Student: The target is a peptidase A2 domain-containing protein from Candidatus Woesearchaeota, possibly just one domain of it.

Its sequence is: MSKSFRYKEMNRPKGGGSAKTPMLPITLIGDNSFDSFGLIDSGADYSVIPEGIAQLLGLKYDGEKHPTFGIGGSVHCIDSKMQIQIEMDRRKYTIIIPVKVILGKKGDDMPILIGRAVFFDKFEITFMQKQMKFRLKKV

The starting nanobody is: DVQLVESGGGVVQPGGSLRLSCVASGYISRVNIIGWYRQAPGKEREKVAHIFGSDYTIYADSAKGRFTISRDESKNTVYLQMNSLRPEDTAAYYCRAFSYSKYREYWGQGTLVTVSS

Predicted starting complex, target first:
Amino acid sequence: MSKSFRYKEMNRPKGGGSAKTPMLPITLIGDNSFDSFGLIDSGADYSVIPEGIAQLLGLKYDGEKHPTFGIGGSVHCIDSKMQIQIEMDRRKYTIIIPVKVILGKKGDDMPILIGRAVFFDKFEITFMQKQMKFRLKKV
Amino acid sequence: DVQLVESGGGVVQPGGSLRLSCVASGYISRVNIIGWYRQAPGKEREKVAHIFGSDYTIYADSAKGRFTISRDESKNTVYLQMNSLRPEDTAAYYCRAFSYSKYREYWGQGTLVTVSS
Repeated sequence: MSKSFRYKEMNRPKGGGSAKTPMLPITLIGDNSFDSFGLIDSGADYSVIPEGIAQLLGLKYDGEKHPTFGIGGSVHCIDSKMQIQIEMDRRKYTIIIPVKVILGKKGDDMPILIGRAVFFDKFEITFMQKQMKFRLKKV
Repeated sequence: DVQLVESGGGVVQPGGSLRLSCVASGYISRVNIIGWYRQAPGKEREKVAHIFGSDYTIYADSAKGRFTISRDESKNTVYLQMNSLRPEDTAAYYCRAFSYSKYREYWGQGTLVTVSS
């Protein structure tokens, strides 16, 4: 029902050192499922993945290209869906979240972002910055 | 727990070619992205070419049409074929691997490429 996760060390862009960030362990489910981490980003409406991840999973993203902002300026993306699995207290929760697939070479440097759509409806998220932890509660 | 060793750098005239190799060892089954960066003296390290998974390749604009990244899975080796080399390609070339399951990057020691007459 509830689980705490430690922040993970991440290098900052442009040699700005490293910072501990709220990275959620997730399993990405698709043609070639694999374990990963997603950066929890309450500032993002939708989750975001680079096109290479969409290719690895075999996601369908043949819709219309459209611009999006907030990742080094304007980039193009295509809407899709991604199945993720989260393990909490020996229980596994599998959900389908909407994602924006970032096209081209700009997207290949970005982390997997977990935005608000669907995910924030299914989990309450508590950030405990002093302890460098966050907690998920299934709702 | 992933080691990367580059080779194949050297001195070449403008218009020439070089083939770089990056041999990966250790827990390489966890590597999702592997490829090449370069750093010229006094400049920031920049991306050259990467492979996602087995065959999804992405090139920087400066590399398109001249460089080809490839891999030989039986040898755990990634190649960068560099053609039509220019003086501005002079740099140290580094192999980089990334694992999503470890959320960790790995770097080789680099191999030097010098393009001059």

Where is the site?

Tutor: It spans the target's strand residues F34 to F37, a helix around E51 to L56, and a loop carrying the acidic D108 and D109. All structures and outcomes here are computed, not measured. Numbering runs sequentially along each chain, without an antibody scheme.

Student: The first candidate is Y100Q+K102Q, in the binder's CDR3. Y100 rests against target F34, S36, I53 and I112, while K102 grazes K8 and F37. What happens?

Tutor: Computed binding goes down sharply, and no reliable pose emerges. Losing a ring from that largely hydrophobic patch is the likelier cause, though the swaps come together.

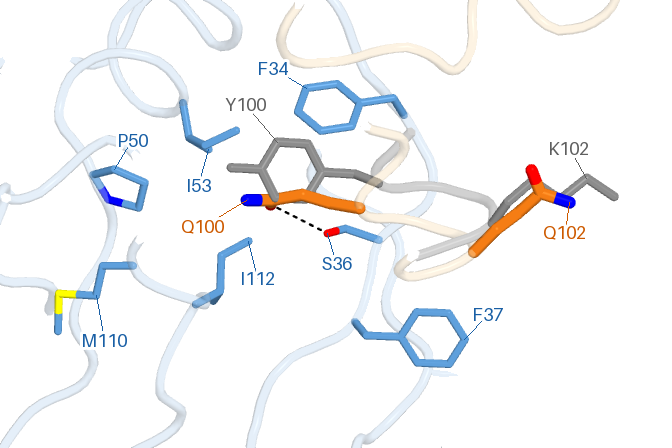
Y100Q+K102Q is shown near target F34, I53 and I112, with old side chains gray, new ones orange and target residues blue. In every panel, a dashed line is a polar contact in that particular model; the text follows the consensus of the predictions, so the two can differ.

Student: What about I58K+Y100L? I58, in CDR2, leans on target K105.

Tutor: It is far inferior by the score, with an uncertain placement. Leucine may fill the ring's space poorly, and lysine may repel K105.

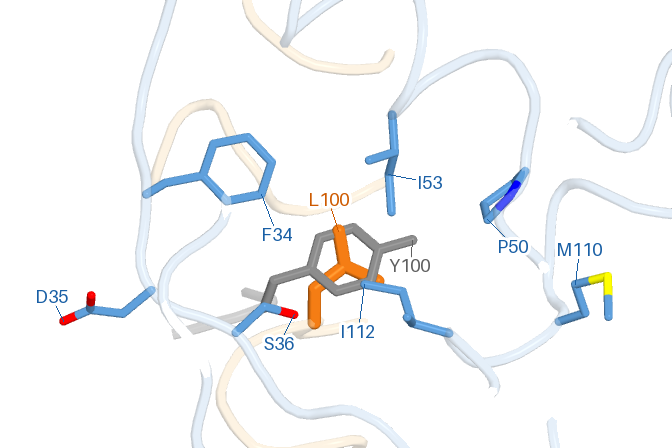
Y100L appears beside target F34, I53 and I112.

Student: In CDR3, S101 touches target D35, and their backbones share a hydrogen bond. How does S101M fare?

Tutor: The modelled interaction gets weaker, and the pose is unsettled. Methionine may be too bulky so near the target strand.

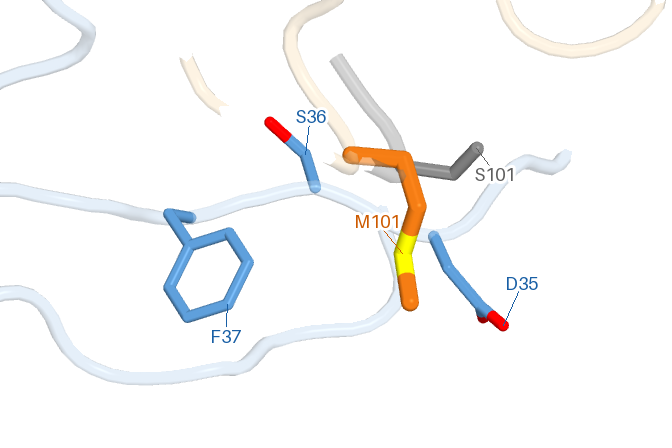
S101M is drawn with target D35, S36 and F37.

Student: And Y100I+E105I? E105, also in CDR3, only brushes target N11.

Tutor: That candidate is much less likely to bind, by the model, and has no dependable pose. Hydrophobicity alone seems not to replace Y100, although E105I could contribute.

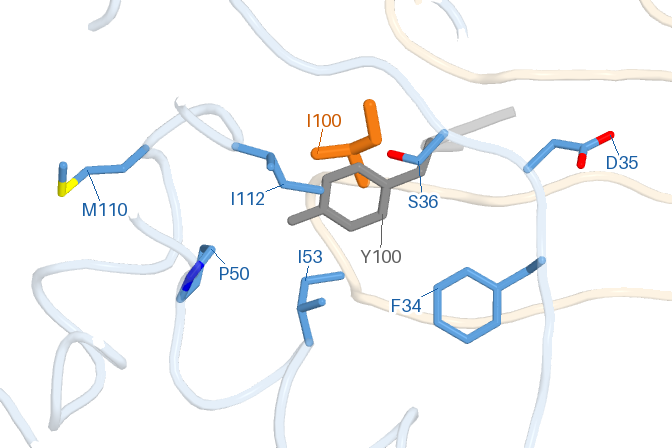
Y100I sits among target F34, I53 and I112.

Student: Y56, in CDR2, hydrogen-bonds to target E51 and lies along E51, G52 and Q55. What does Y56F+Y100L do?

Tutor: It is predicted to impair binding greatly, leaving the geometry unclear. Phenylalanine lacks the hydroxyl for that bond, but Y100L could account for the loss by itself.

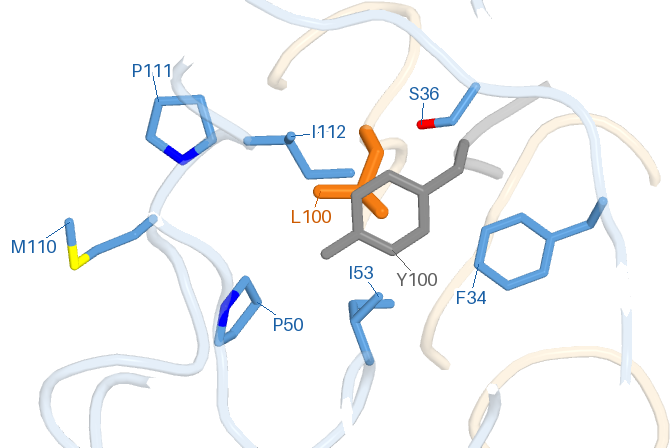
Y100L is pictured with target F34, I53 and P111.

Student: And Y56Q alone, against that same helix?

Tutor: Computed binding goes down steeply, with no trustworthy pose. Glutamine can form hydrogen bonds, so the ring's shape and packing probably matter.

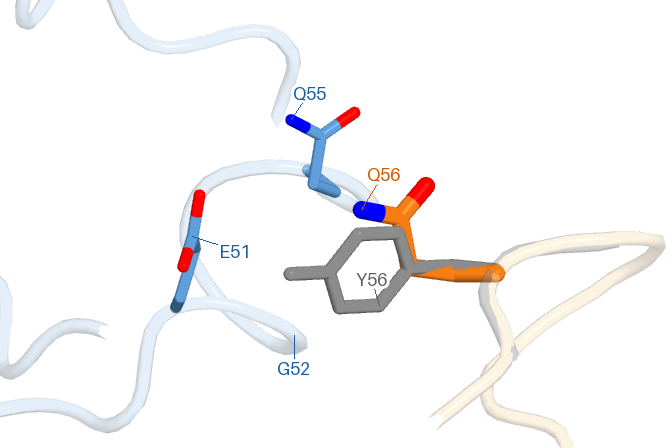
Y56Q is laid onto the earlier pose beside target E51, G52 and Q55.

Student: N32, in CDR1, skims target F34, and I58 contacts target K105. How does N32E+I58L compare?

Tutor: It is about level by the score, so the start remains the working design. E32 settles against target F34 and L56, and L58 against D108. Either both swaps are tolerated or their effects cancel.

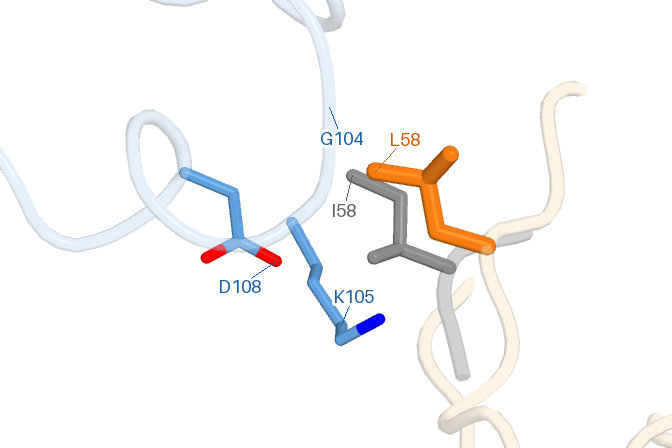
I58L appears with target G104, K105 and D108.

Student: What of R30S+F52Y? R30, in CDR1, has no lasting contact, while F52, in CDR2, rests on target G52 and D108.

Tutor: The modelled interaction gets stronger, and this becomes the working design. Y52 stays against G52 and hydrogen-bonds to D108, while S30 finds no steady partner. A hydroxyl suits an acidic neighbor, which plausibly explains the gain, but F52Y is not tested alone.

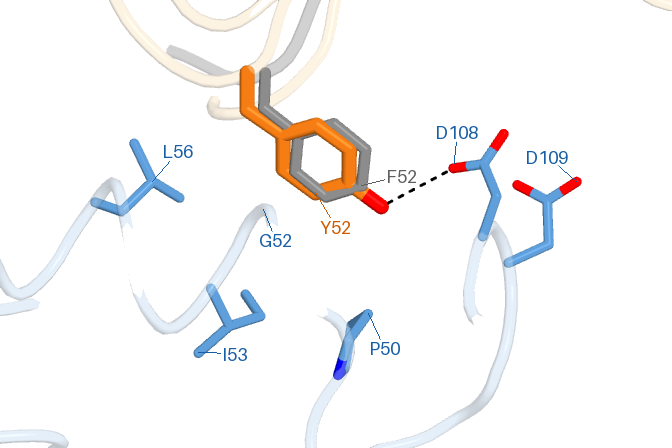
F52Y is shown beside target G52 and D108.

Student: Y100 now touches target F34, S36 and I53, and Y103 in CDR3 covers target K8, M10, M23 and F37. What about Y100F+Y103D?

Tutor: By the score it is far inferior, and its position is unresolved. Aspartate puts a charge on a mostly greasy surface, a likely cost, though removing Y100's hydroxyl may matter too.

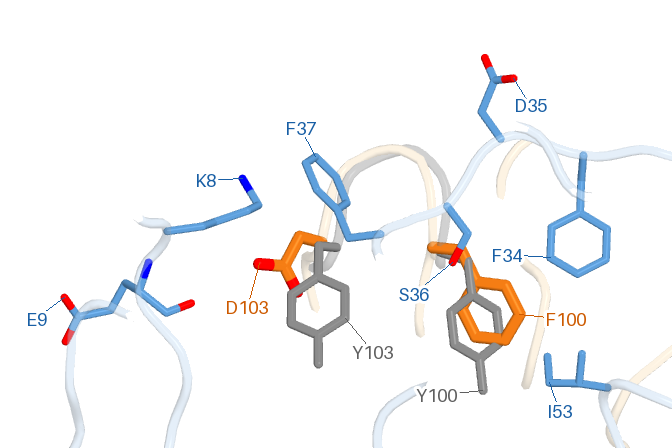
Y100F+Y103D is laid onto the earlier pose near target K8, F34, F37 and I53.

Student: Y52E replaces the tyrosine that meets target G52 and D108. What follows?

Tutor: Computed binding goes far down, and the model cannot place the binder reliably. Glutamate gives up the ring and is probably repelled by target D108 and D109.

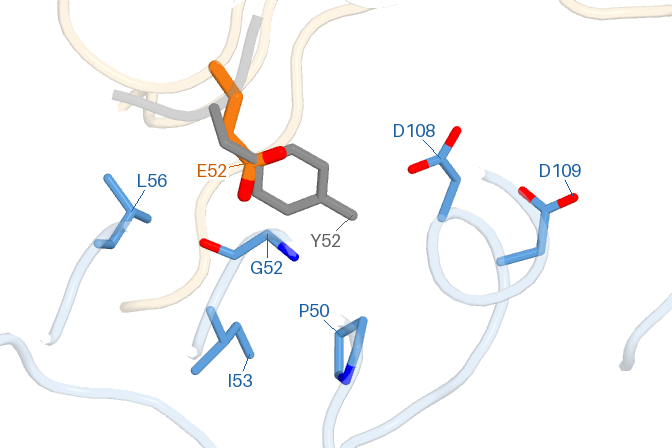
Y52E is drawn near target G52, D108 and D109.

Student: And Y52F+Y56A, changing both tyrosines that touch target G52?

Tutor: The pair is predicted to impair binding severely, with no clear pose. The start accommodates F52, so suspicion falls mainly on alanine, which can supply neither Y56's broad packing nor its bond to target E51.

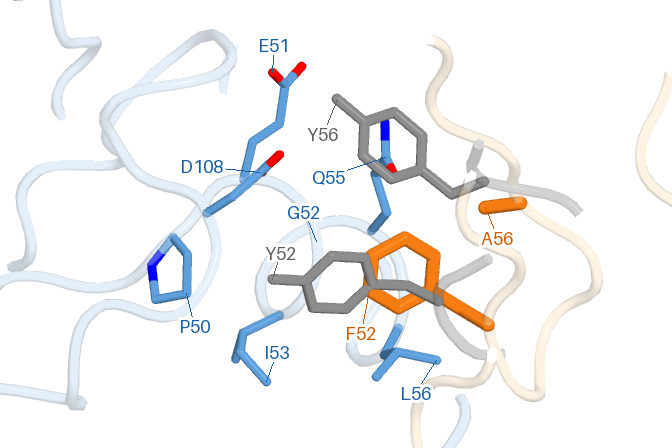
Y52F+Y56A appears with target E51, G52, Q55 and D108.

Student: What does Y100G do at the contact with target F34, S36 and I53?

Tutor: The modelled interaction gets much weaker, and the arrangement is uncertain. This swap isolates Y100. Glycine presumably leaves a gap and loosens CDR3.

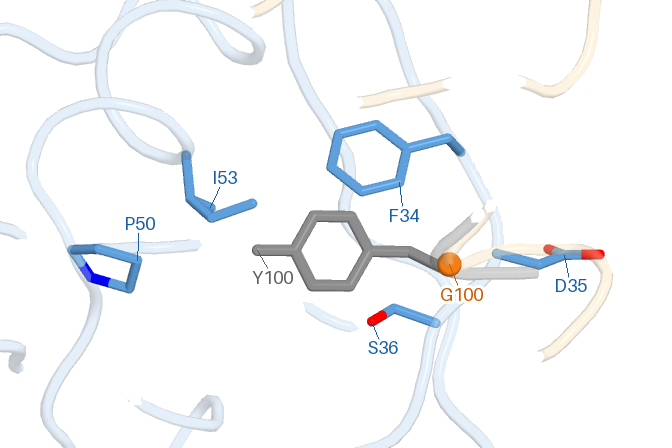
Y100G is laid onto the earlier pose by target F34, S36 and I53.

Student: How about Y52R+G53R? Y52 bonds to target D108, and its CDR2 neighbor G53 lightly touches target L56.

Tutor: By the model, it is far less likely to bind, and no convincing pose appears. Despite the nearby acids, two long arginines may crowd the target helix.

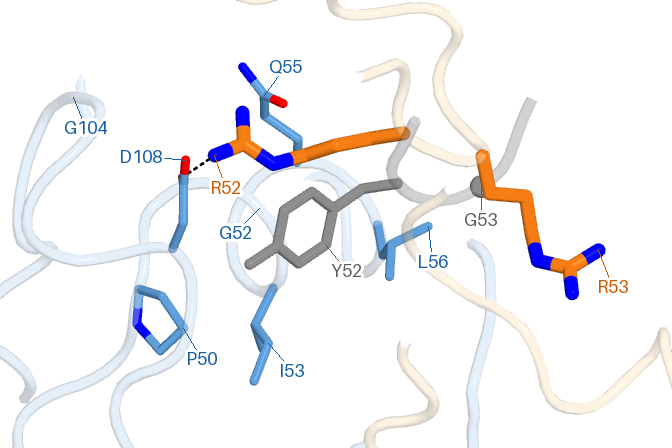
Y52R+G53R is pictured with target G52, L56 and D108.

Student: And S101I, where serine pairs with the backbone of target D35?

Tutor: Computed binding goes down. I101 only grazes target D35 and F37. Binder Y100 trades packing against F34 and S36 for hydrogen bonds to S36 and M110, and Y103 gains one to F37. As with methionine, extra bulk seems to fit poorly.

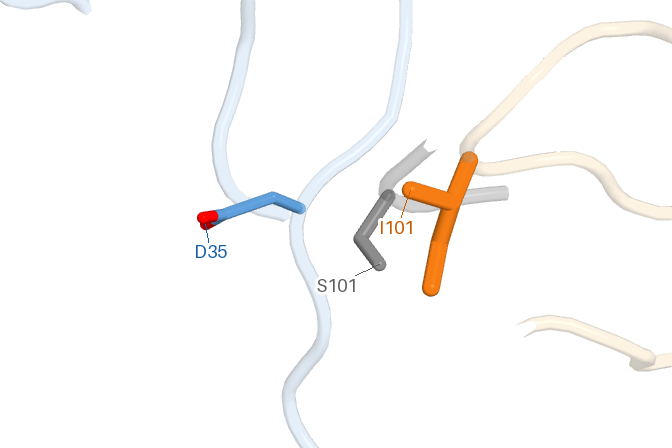
S101I is shown beside target D35.

Student: N32 brushes target F34 and L56, and K102 just reaches target K8. What does N32F+K102N give?

Tutor: It is superior by the score and becomes the working design. N102 makes a backbone hydrogen bond with K8, while F32 has no stable contact. Binder V31 now meets F34, Y100 makes the same trade as with S101I, and S101 loses its backbone pairing. Removing a positive charge near K8 may help, but neither swap is isolated.

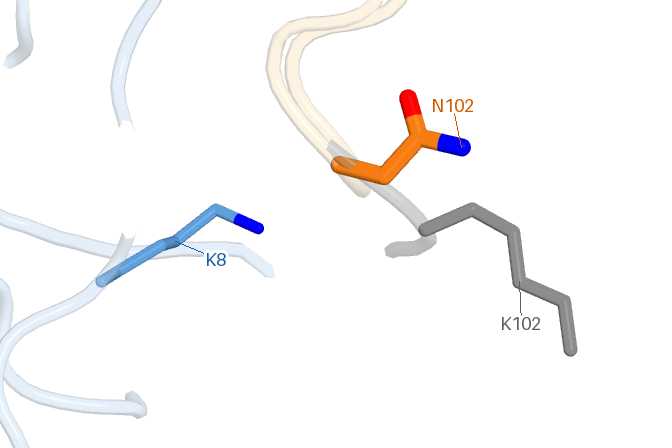
K102N is drawn with target K8.

Student: In this design, S30 skims target L56 and Y52 rests on target G52. What about S30N+Y52S?

Tutor: The modelled interaction gets far weaker. N30 lies against L56, but S52 holds no steady contact, and framework K47 loses its salt bridge to target D109. Serine is probably too small to stand in for the ring.

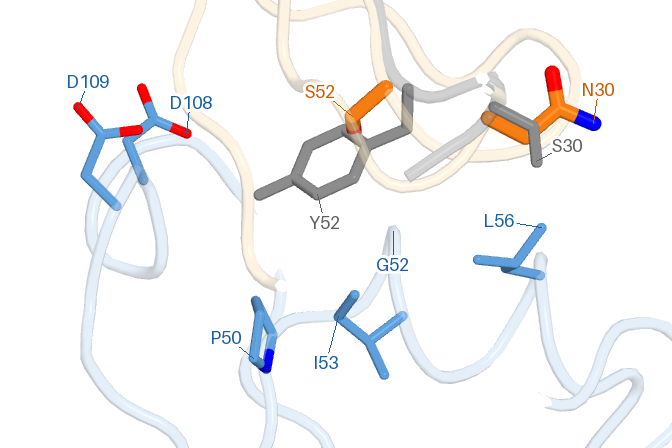
S30N+Y52S appears near target G52, L56 and D109.

Student: And F32H, where phenylalanine has no consistent partner?

Tutor: That swap is predicted to improve binding and is carried forward. H32 nestles against target F34 and L56, while binder V31 leaves F34. A smaller, more polar ring may fit better. E32 reaches the same residues in a candidate with no gain, so contacts alone do not explain it.

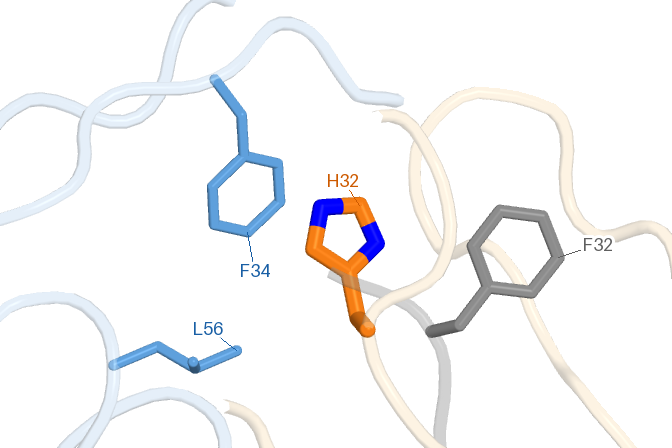
F32H is shown with target F34 and L56.

Student: Which design is best overall?

Tutor: The one carrying R30S+N32H+F52Y+K102N, which is far superior to the start by the score and has a confidently predicted interface.

Its sequence is: DVQLVESGGGVVQPGGSLRLSCVASGYISSVHIIGWYRQAPGKEREKVAHIYGSDYTIYADSAKGRFTISRDESKNTVYLQMNSLRPEDTAAYYCRAFSYSNYREYWGQGTLVTVSS

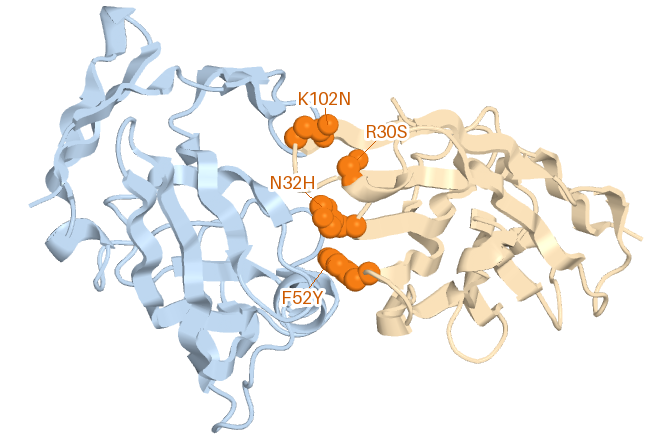
The whole final complex shows the target pale blue, the binder pale orange and side chains that differ from the start as orange spheres.

Student: So what does this target want from a binder?

Tutor: The predictions favor aromatic rings that can also form hydrogen bonds. In CDR2, Y52 and Y56 lie on the target helix and bond to D108 and E51, respectively. In CDR3, Y100 rests on target I53 and I112, and Y103 covers the patch around M10, M23 and F37, though Y103 is never changed alone.

Around those rings, they favor histidine at binder position 32, a small serine at 101 and, less certainly, asparagine at 102. The modelled charges are complementary too: binder K47 pairs with target D108 and D109, binder R96 with D109, and binder D61 with K105, although no swap tests these pairs.

The predictions argue against replacing the tyrosines with small, aliphatic or charged side chains or glutamine, and against adding bulk at 101.